# Designing a minibinder against a CheW-like domain

The binder covers an exposed strand edge, a neighbouring hydrophobic patch and a polar loop on a CheW-like domain-containing protein from Pseudidiomarina donghaiensis. All structures and binding effects here are predicted by computation rather than measured.

Target: MISVLPFHLAAQQYAVPLEHVLRVVPMLLPTQLPGAPANIAGVVSIHGQILPVIDLAHVFRLPELKVDLWTPMIWLSTSTRELLIPVSSVEEISQAV

Starting binder, the first running best: MNSIFFLYISFLDDDDDYLVIDVYDEKTGKAKRYILYKSDDGEIVVISEDEIDVEEFFKIALN

Structure prediction before any mutation:
């Protein structure tokens, strides 16, 4: 049994192990400016840290994620590296078997 | 009730340009592995997409 962070990409539900989640942040955080995120670039700067942004909707061939400044991103740490995943929405932490 | 996909994301140890995403579909009981290449400017390209054994997924995800 492990804790997971559930989230959606379009209408499809996913989950990642909570132990890999650092936090959830809005896309506004790296831009510091309204309207700046016109696309999901391959990297962003957050507090002077450069992180890759992984567009999973594209990878999974799902409908294009409509992003704005309020779009949540899951900030993950796996091994010694960190990355961000923009998602449609996040849900409450739950347990998985 | 809709299917839930469990994700496990990792990097290849010898090369930080490659990202591995393992996905388990709870409804069908099948697992897939995506290998992604991250270019120097941060763009992500899907290199491969293959079905993997469910036992391999759980060995990695629970280890």
């Amino acid at each position: 049994m492990i804790s997971v962070l559930p989230f959606h990409l379009a209408a499809q539900q996913y989950a990642v192990p909570l132990e890999h989640v650092l936090r959830v942040v809005p896309m506004l955080l790296p831009t510091q400016l309204p309207g700046a995120p016109a696309n999901i670039a391959g990297v962003v700067s957050i507090h002077g840290q450069i992180l890759p942004v992984i567009d999973l909707a594209h990878v999974f061939r799902l409908p294009e994620l409509k992003v704005d400044l309020w779009t949540p991103m899951i900030w993950l740490s796996t091994s010694t590296r960190e990355l961000l995943i923009p998602v449609s929405s996040v849900e409450e932490i739950s347990q998985a078997v | 009730m809709n299917s839930i996909f469990f994700l496990y994301i990792s990097f290849l140890d010898d090369d930080d340009d490659y990202l591995v995403i393992d996905v388990y579909d709870e409804k069908t009981g099948k697992a897939k592995r995506y290998i992604l290449y991250k270019s120097d400017d941060g763009e992500i390209v899907v290199i491969s997409e293959d079905e993997i054994d469910v036992e391999e997924f759980f060995k990695i995800a629970l280890n």

Edited residues are always the binder's, and the residues they touch are the target's.

## Candidate 1

What happens with glutamine in place of Ser3, leucine in place of Phe6, threonine in place of Ser10 and phenylalanine in place of Tyr34? Ser3 makes a backbone hydrogen bond to Gln12, and Phe6 covers Ala15 and Ala96.

The set is predicted to diminish binding. Leu6 trades Ala96 for Val16, and Gln3 loses the hydrogen bond, a possible cause.

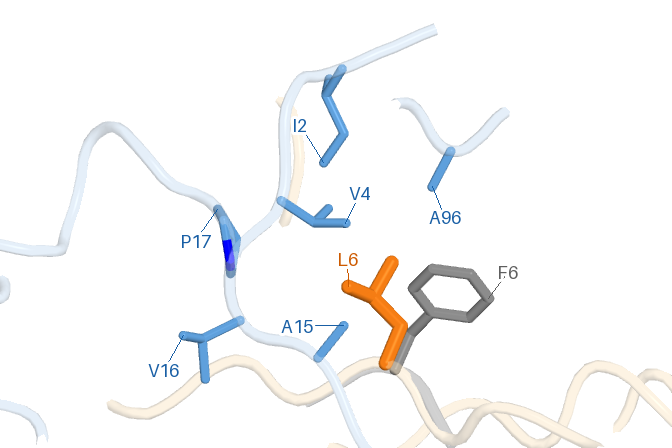
Leucine in place of Phe6 near target Ala15 and Ala96, with the old side chain gray, the new orange and the target blue. Dashes in these pictures mark polar contacts in a single prediction; some don't hold up in repeat predictions, and the text doesn't count them.

## Candidate 2

How about isoleucine in place of Leu7, tyrosine in place of Phe11 and threonine in place of Leu19? Leu7 touches Phe7, Tyr14, Val16 and Phe60; Phe11 meets Arg81 and Leu83; Leu19 meets Ile54.

These edits are predicted to be damaging. Tyr11 keeps both partners, but Ile7 loses Phe7 and Thr19 leaves Ile54, probably exposing hydrophobic surface.

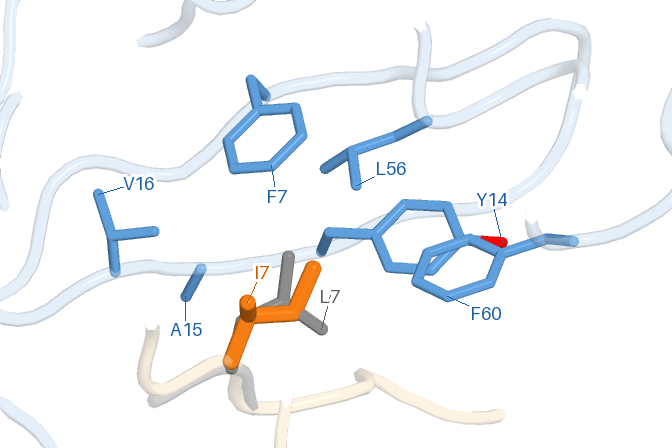
Isoleucine in place of Leu7 near target Phe7, Tyr14 and Val16.

## Candidate 3

What follows from histidine in place of Phe5, valine in place of Ile21, asparagine in place of Glu43 and valine in place of Leu62? Phe5 lies against Gln12 and Tyr14, while Ile21 grazes Leu56 and Phe60.

The combination is predicted to be tolerated, leaving the running best unchanged. His5 adds a hydrogen bond to Gln12, and Val21 rests on Leu56 and Phe60, apparently preserving the hydrophobic fit.

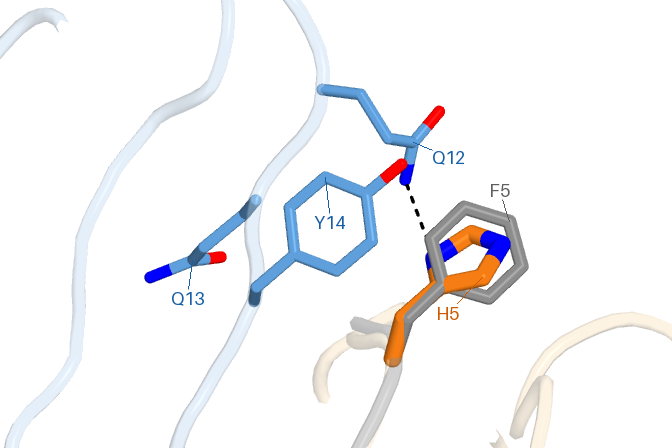
Histidine in place of Phe5 beside target Gln12 and Tyr14.

## Candidate 4

What comes of valine in place of Leu7, aspartate in place of Ser10 and phenylalanine in place of Ile44? Leu7 sits on the pairing strand, Ser10 skims Thr78, and Ile44 touches Ile54.

Predicted to boost binding, this becomes the running best. Val7 touches fewer residues, but Asp10 hydrogen-bonds to Ser79's backbone and side chain, and Phe44 spans Pro52 and Ile54. Either gain could contribute.

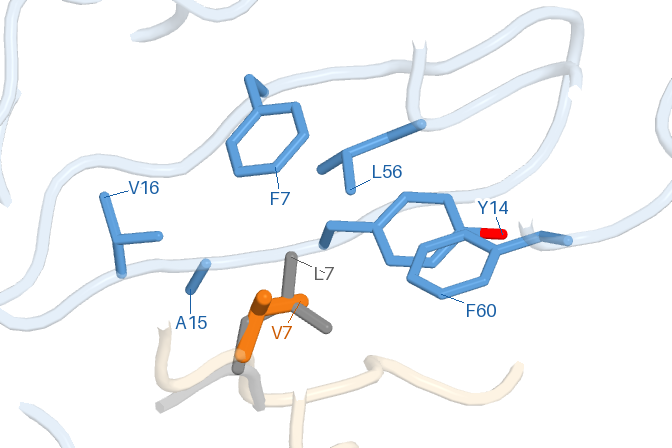
Valine in place of Leu7 near target Tyr14 and Val16.

## Candidate 5

What about alanine in place of Ser3, tyrosine in place of Phe5 and alanine in place of Ile21? The first two meet Gln12; Ile21 now contacts Leu56, Val59 and Phe60.

The result is predicted to be severely damaging. Ala3 and Tyr5 keep their contacts, so the likeliest cause is Ala21, too short to reach the patch.

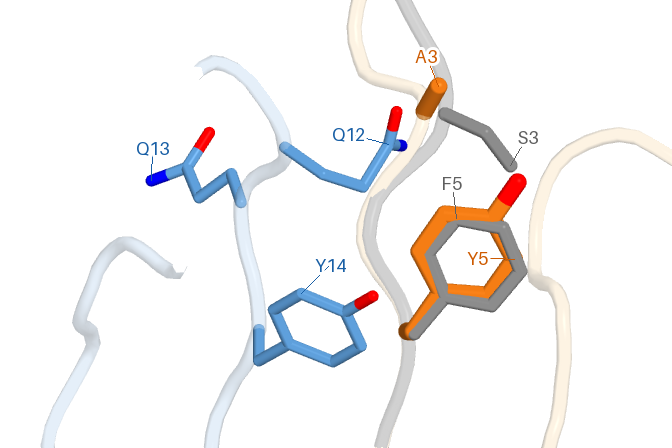
Tyrosine in place of Phe5 and alanine in place of Ser3 beside target Gln12 and Tyr14.

## Candidate 6

How does the binder fare with leucine in place of Val7, lysine in place of Phe11, phenylalanine in place of Asp13 and glutamine in place of Leu19? Phe11 covers Thr78, Arg81 and Leu83, and Leu19 covers Ile54.

These edits are predicted to diminish binding sharply. Lys11 touches only Thr80, and Gln19 leaves Ile54 to hydrogen-bond with Arg81. Polar contacts seem poor substitutes for hydrophobic cover here.

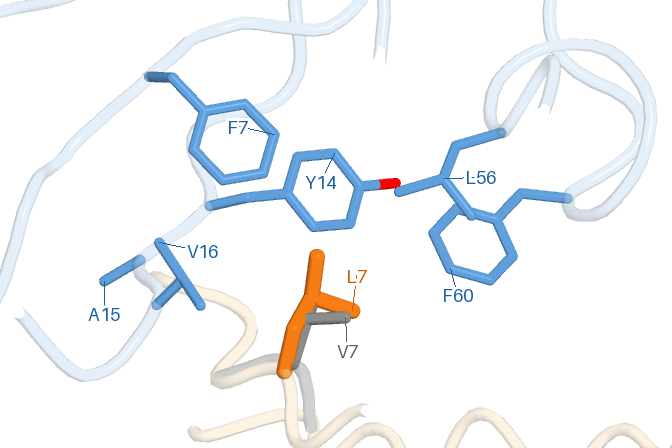
Leucine in place of Val7 near target Ala15 and Phe60.

## Candidate 7

What results from threonine in place of Ser3, isoleucine in place of Phe5, asparagine in place of Phe6 and leucine in place of Ile21? The first three line the Gln12–Ala15 edge, and Ile21 sits on the patch.

Together they are predicted to be highly damaging. Thr3 and Ile5 lose their hydrogen bonds, Asn6 makes no lasting contact and Leu21 only grazes the patch, suggesting that the strand pairing loosens.

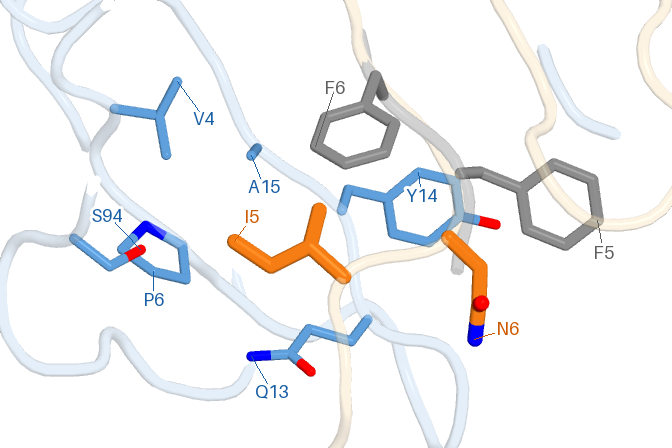
Isoleucine in place of Phe5 and asparagine in place of Phe6 near target Tyr14 and Ala15, with the old binder superimposed on the new pose.

## Candidate 8

What happens with lysine in place of Phe5, serine in place of Asp10, tryptophan in place of Phe11 and glycine in place of Asp16? Phe11 lies against the loop, where Asp10 hydrogen-bonds to Ser79 and Asp16 to Thr80.

This is predicted to be tolerated, and the running best stays. Lys5 keeps Phe5's contacts. Both aspartates' bonds disappear, but Trp11 hydrogen-bonds to Thr78, perhaps compensating.

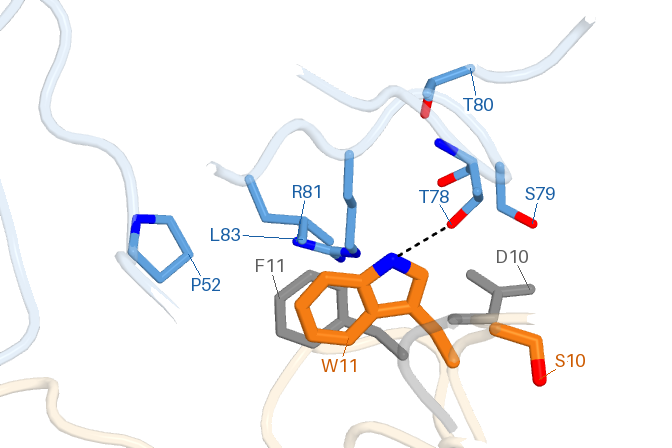
Tryptophan in place of Phe11 and serine in place of Asp10 beside target Thr78, Ser79 and Arg81.

## Candidate 9

How about alanine in place of Ser3, valine in place of Ile4, asparagine in place of Asp16 and glutamine in place of Ile21? These touch, respectively, Gln12, Gln13 and Tyr14, Thr80 and Arg81, and the patch.

The set is predicted to diminish binding greatly. No reliable binding arrangement emerges, so contacts cannot explain it, though polar Gln21 would plausibly suit the patch poorly.

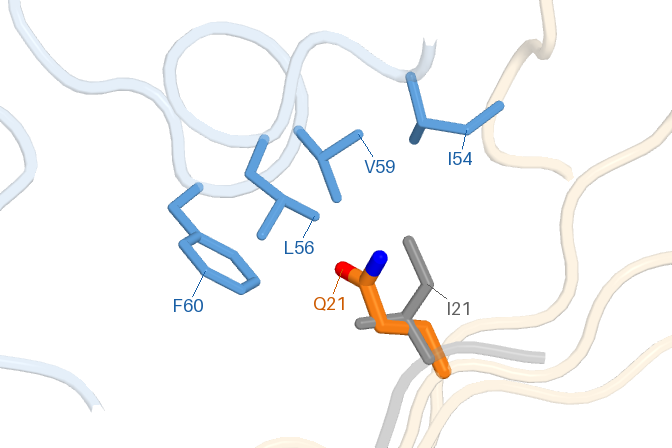
Glutamine in place of Ile21 near target Leu56, Val59 and Phe60, superimposed on the earlier pose.

## Candidate 10

What follows from methionine in place of Ile4, glutamate in place of Asp13 and valine in place of Lys38? Only Ile4 has steady partners, Gln13 and Tyr14.

The trio is predicted to be advantageous and becomes the running best. Met4 also reaches Ala15, Val38 settles on Ile54, and Glu13 brushes the loop. Added hydrophobic contact may explain the gain.

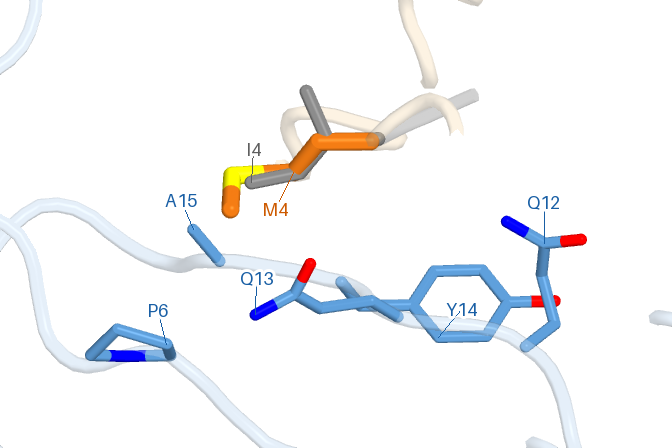
Methionine in place of Ile4 beside target Gln13, Tyr14 and Ala15.

## Candidate 11

What comes of leucine in place of Phe6, leucine in place of Ile9, tyrosine in place of Asp22 and arginine in place of Lys30? Phe6 covers Ala15 and Ala96, Ile9 meets Leu83 and Ile85, and the others lack steady partners.

This candidate is predicted to boost binding and takes over as the running best. Leu6 keeps Ala96, Leu9 lightly touches several mostly hydrophobic residues, and binder Phe11 gains Pro52. The contacts offer no clear explanation.

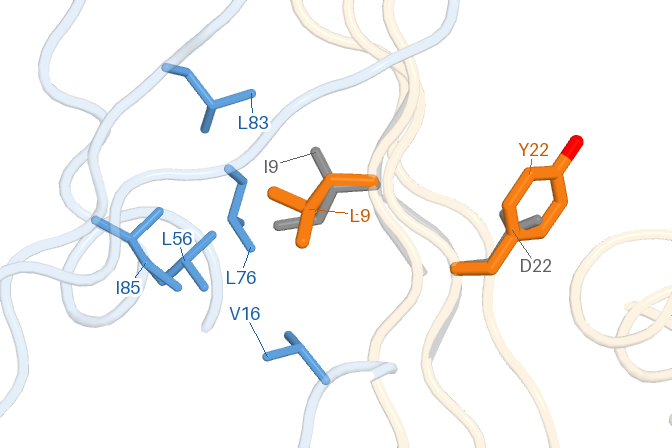
Leucine in place of Ile9 and tyrosine in place of Asp22, with target Leu56, Leu83 and Ile85.

## Candidate 12

What about lysine in place of Phe5, valine in place of Leu36 and tyrosine in place of Phe57? Phe5 meets Gln12 and Tyr14, Leu36 meets Val59, and Phe57 has no steady partner.

The edits are predicted to be strongly damaging. Val36 keeps Val59, but Lys5 loses Gln12 and binder Asp16 leaves Arg81. Since candidate 8 tolerated Lys5, the cause is uncertain.

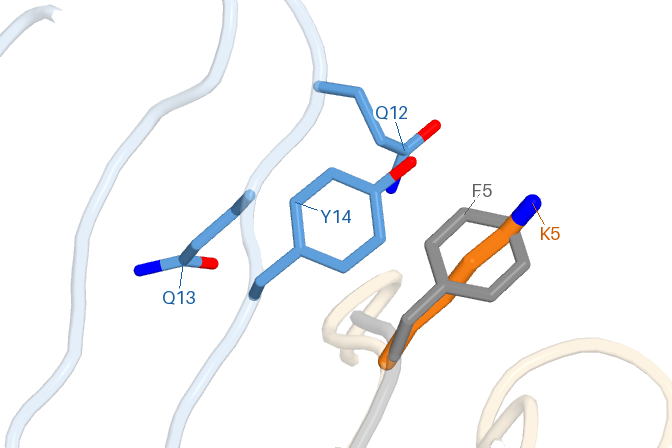
Lysine in place of Phe5 beside target Gln12 and Tyr14.

## Candidate 13

What results from valine in place of Phe5, glutamine in place of Leu19 and aspartate in place of Glu49? Phe5 lines the edge, Leu19 covers Ile54, and Glu49 forms a salt bridge with Arg61.

They are predicted to diminish binding steeply. Val5 keeps its contacts, but Gln19 sets a polar group against Ile54, and Asp49, probably too short, loses the bridge.

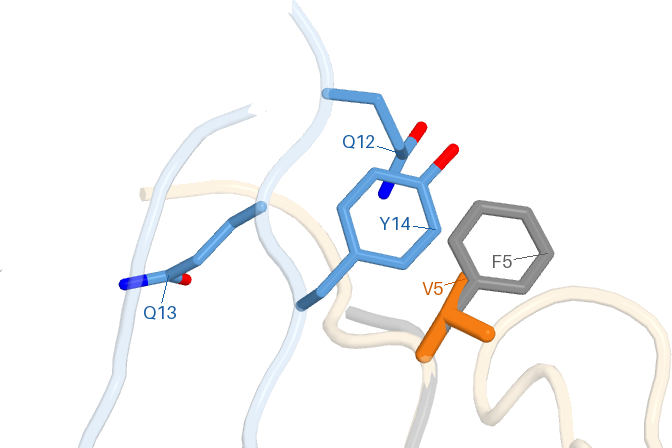
Valine in place of Phe5 beside target Gln12 and Tyr14.

## Candidate 14

How does the binder fare with glycine in place of Tyr8, histidine in place of Leu9 and leucine in place of Phe44? Tyr8 touches His20, Leu9 faces hydrophobic residues, and Phe44 now rests on His58 and Val59.

This is predicted to be very damaging, and no dependable complex forms in the model. Glycine may destabilize the strand, and histidine may suit its nonpolar surroundings poorly.

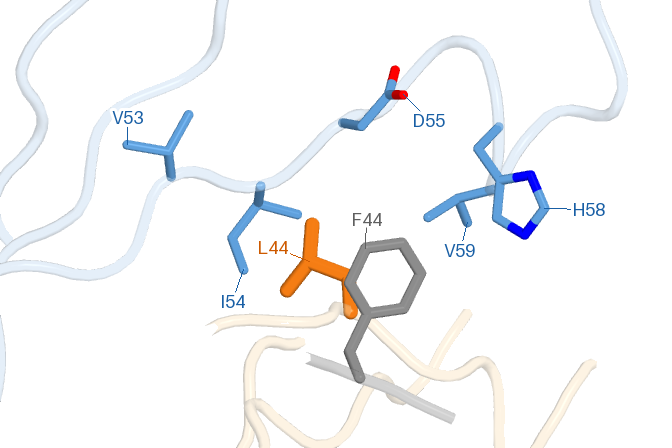
Leucine in place of Phe44 near target His58 and Val59, superimposed on the earlier pose.

## Candidate 15

What happens with serine in place of Phe5, glutamine in place of Asp10, tryptophan in place of Phe11 and glutamine in place of Glu49? Their partners include Gln12, Ser79, Leu83 and Arg61, respectively.

The combination is predicted to diminish binding. Trp11 adds hydrogen bonds to the loop, but these apparently cannot offset the lost Gln12 contact, Asp10 bonds and salt bridge.

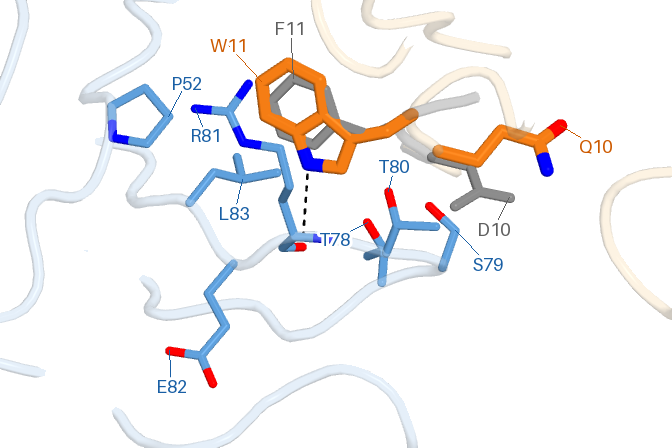
Tryptophan in place of Phe11 and glutamine in place of Asp10 beside target Ser79 and Arg81.

## Candidate 16

How about threonine in place of Met4, aspartate in place of Tyr34 and tyrosine in place of Phe44? Met4 meets Gln13 and Tyr14, Tyr34 covers Val59 and Phe60, and Phe44 touches His58 and Val59.

These edits are predicted to be damaging. Tyr44 gains a hydrogen bond to Asp55's backbone, but Thr4 only skims the edge and Asp34 leaves the patch, likely costing more.

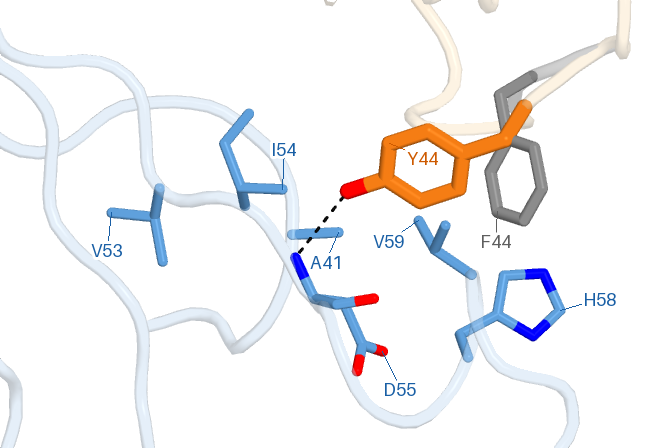
Tyrosine in place of Phe44 near target Asp55, His58 and Val59, with the old binder superimposed on the new pose.

## What this target wants

Candidate 11, which also carries the edits of candidates 4 and 10, is the overall best. Its modelled interface is confident, and it is predicted to bind far better than the starting binder.

Final binder: MNSMFLVYLDFLEDDDDYLVIYVYDEKTGRAKRYILYVSDDGEFVVISEDEIDVEEFFKIALN

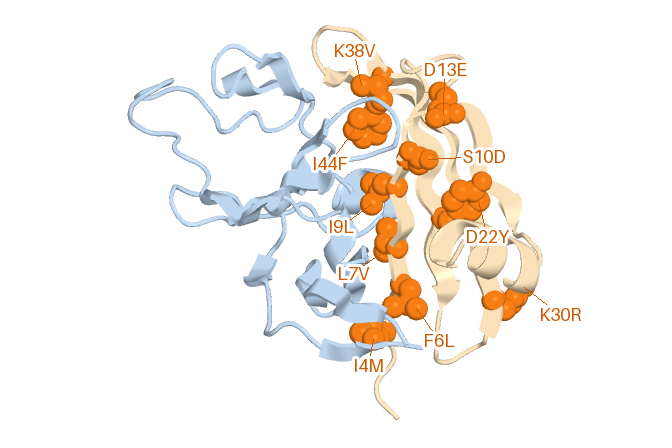
The final complex, with the target pale blue, the binder pale orange and the changed side chains as orange spheres.

Because edits came in groups, individual credit remains an inference. The predictions favor a binder strand whose positions 5 and 7 pair with the backbone of target Gln13 and Ala15, flanked by methionine at 4 and a nonpolar residue at 6. They favor hydrophobic side chains at binder positions 19, 21, 34, 38 and 44 over target Ile54, Val59 and Phe60, with isoleucine or valine at 21.

By the target's loop, they favor aspartate at binder position 10 for Ser79 and an aromatic ring at 11 against Arg81 and Leu83. Glutamate at 49 reaches target Arg61. They disfavor polar residues at 19, 21 or 34, alanine at 21, lysine at 11, and shortening or neutralizing Glu49.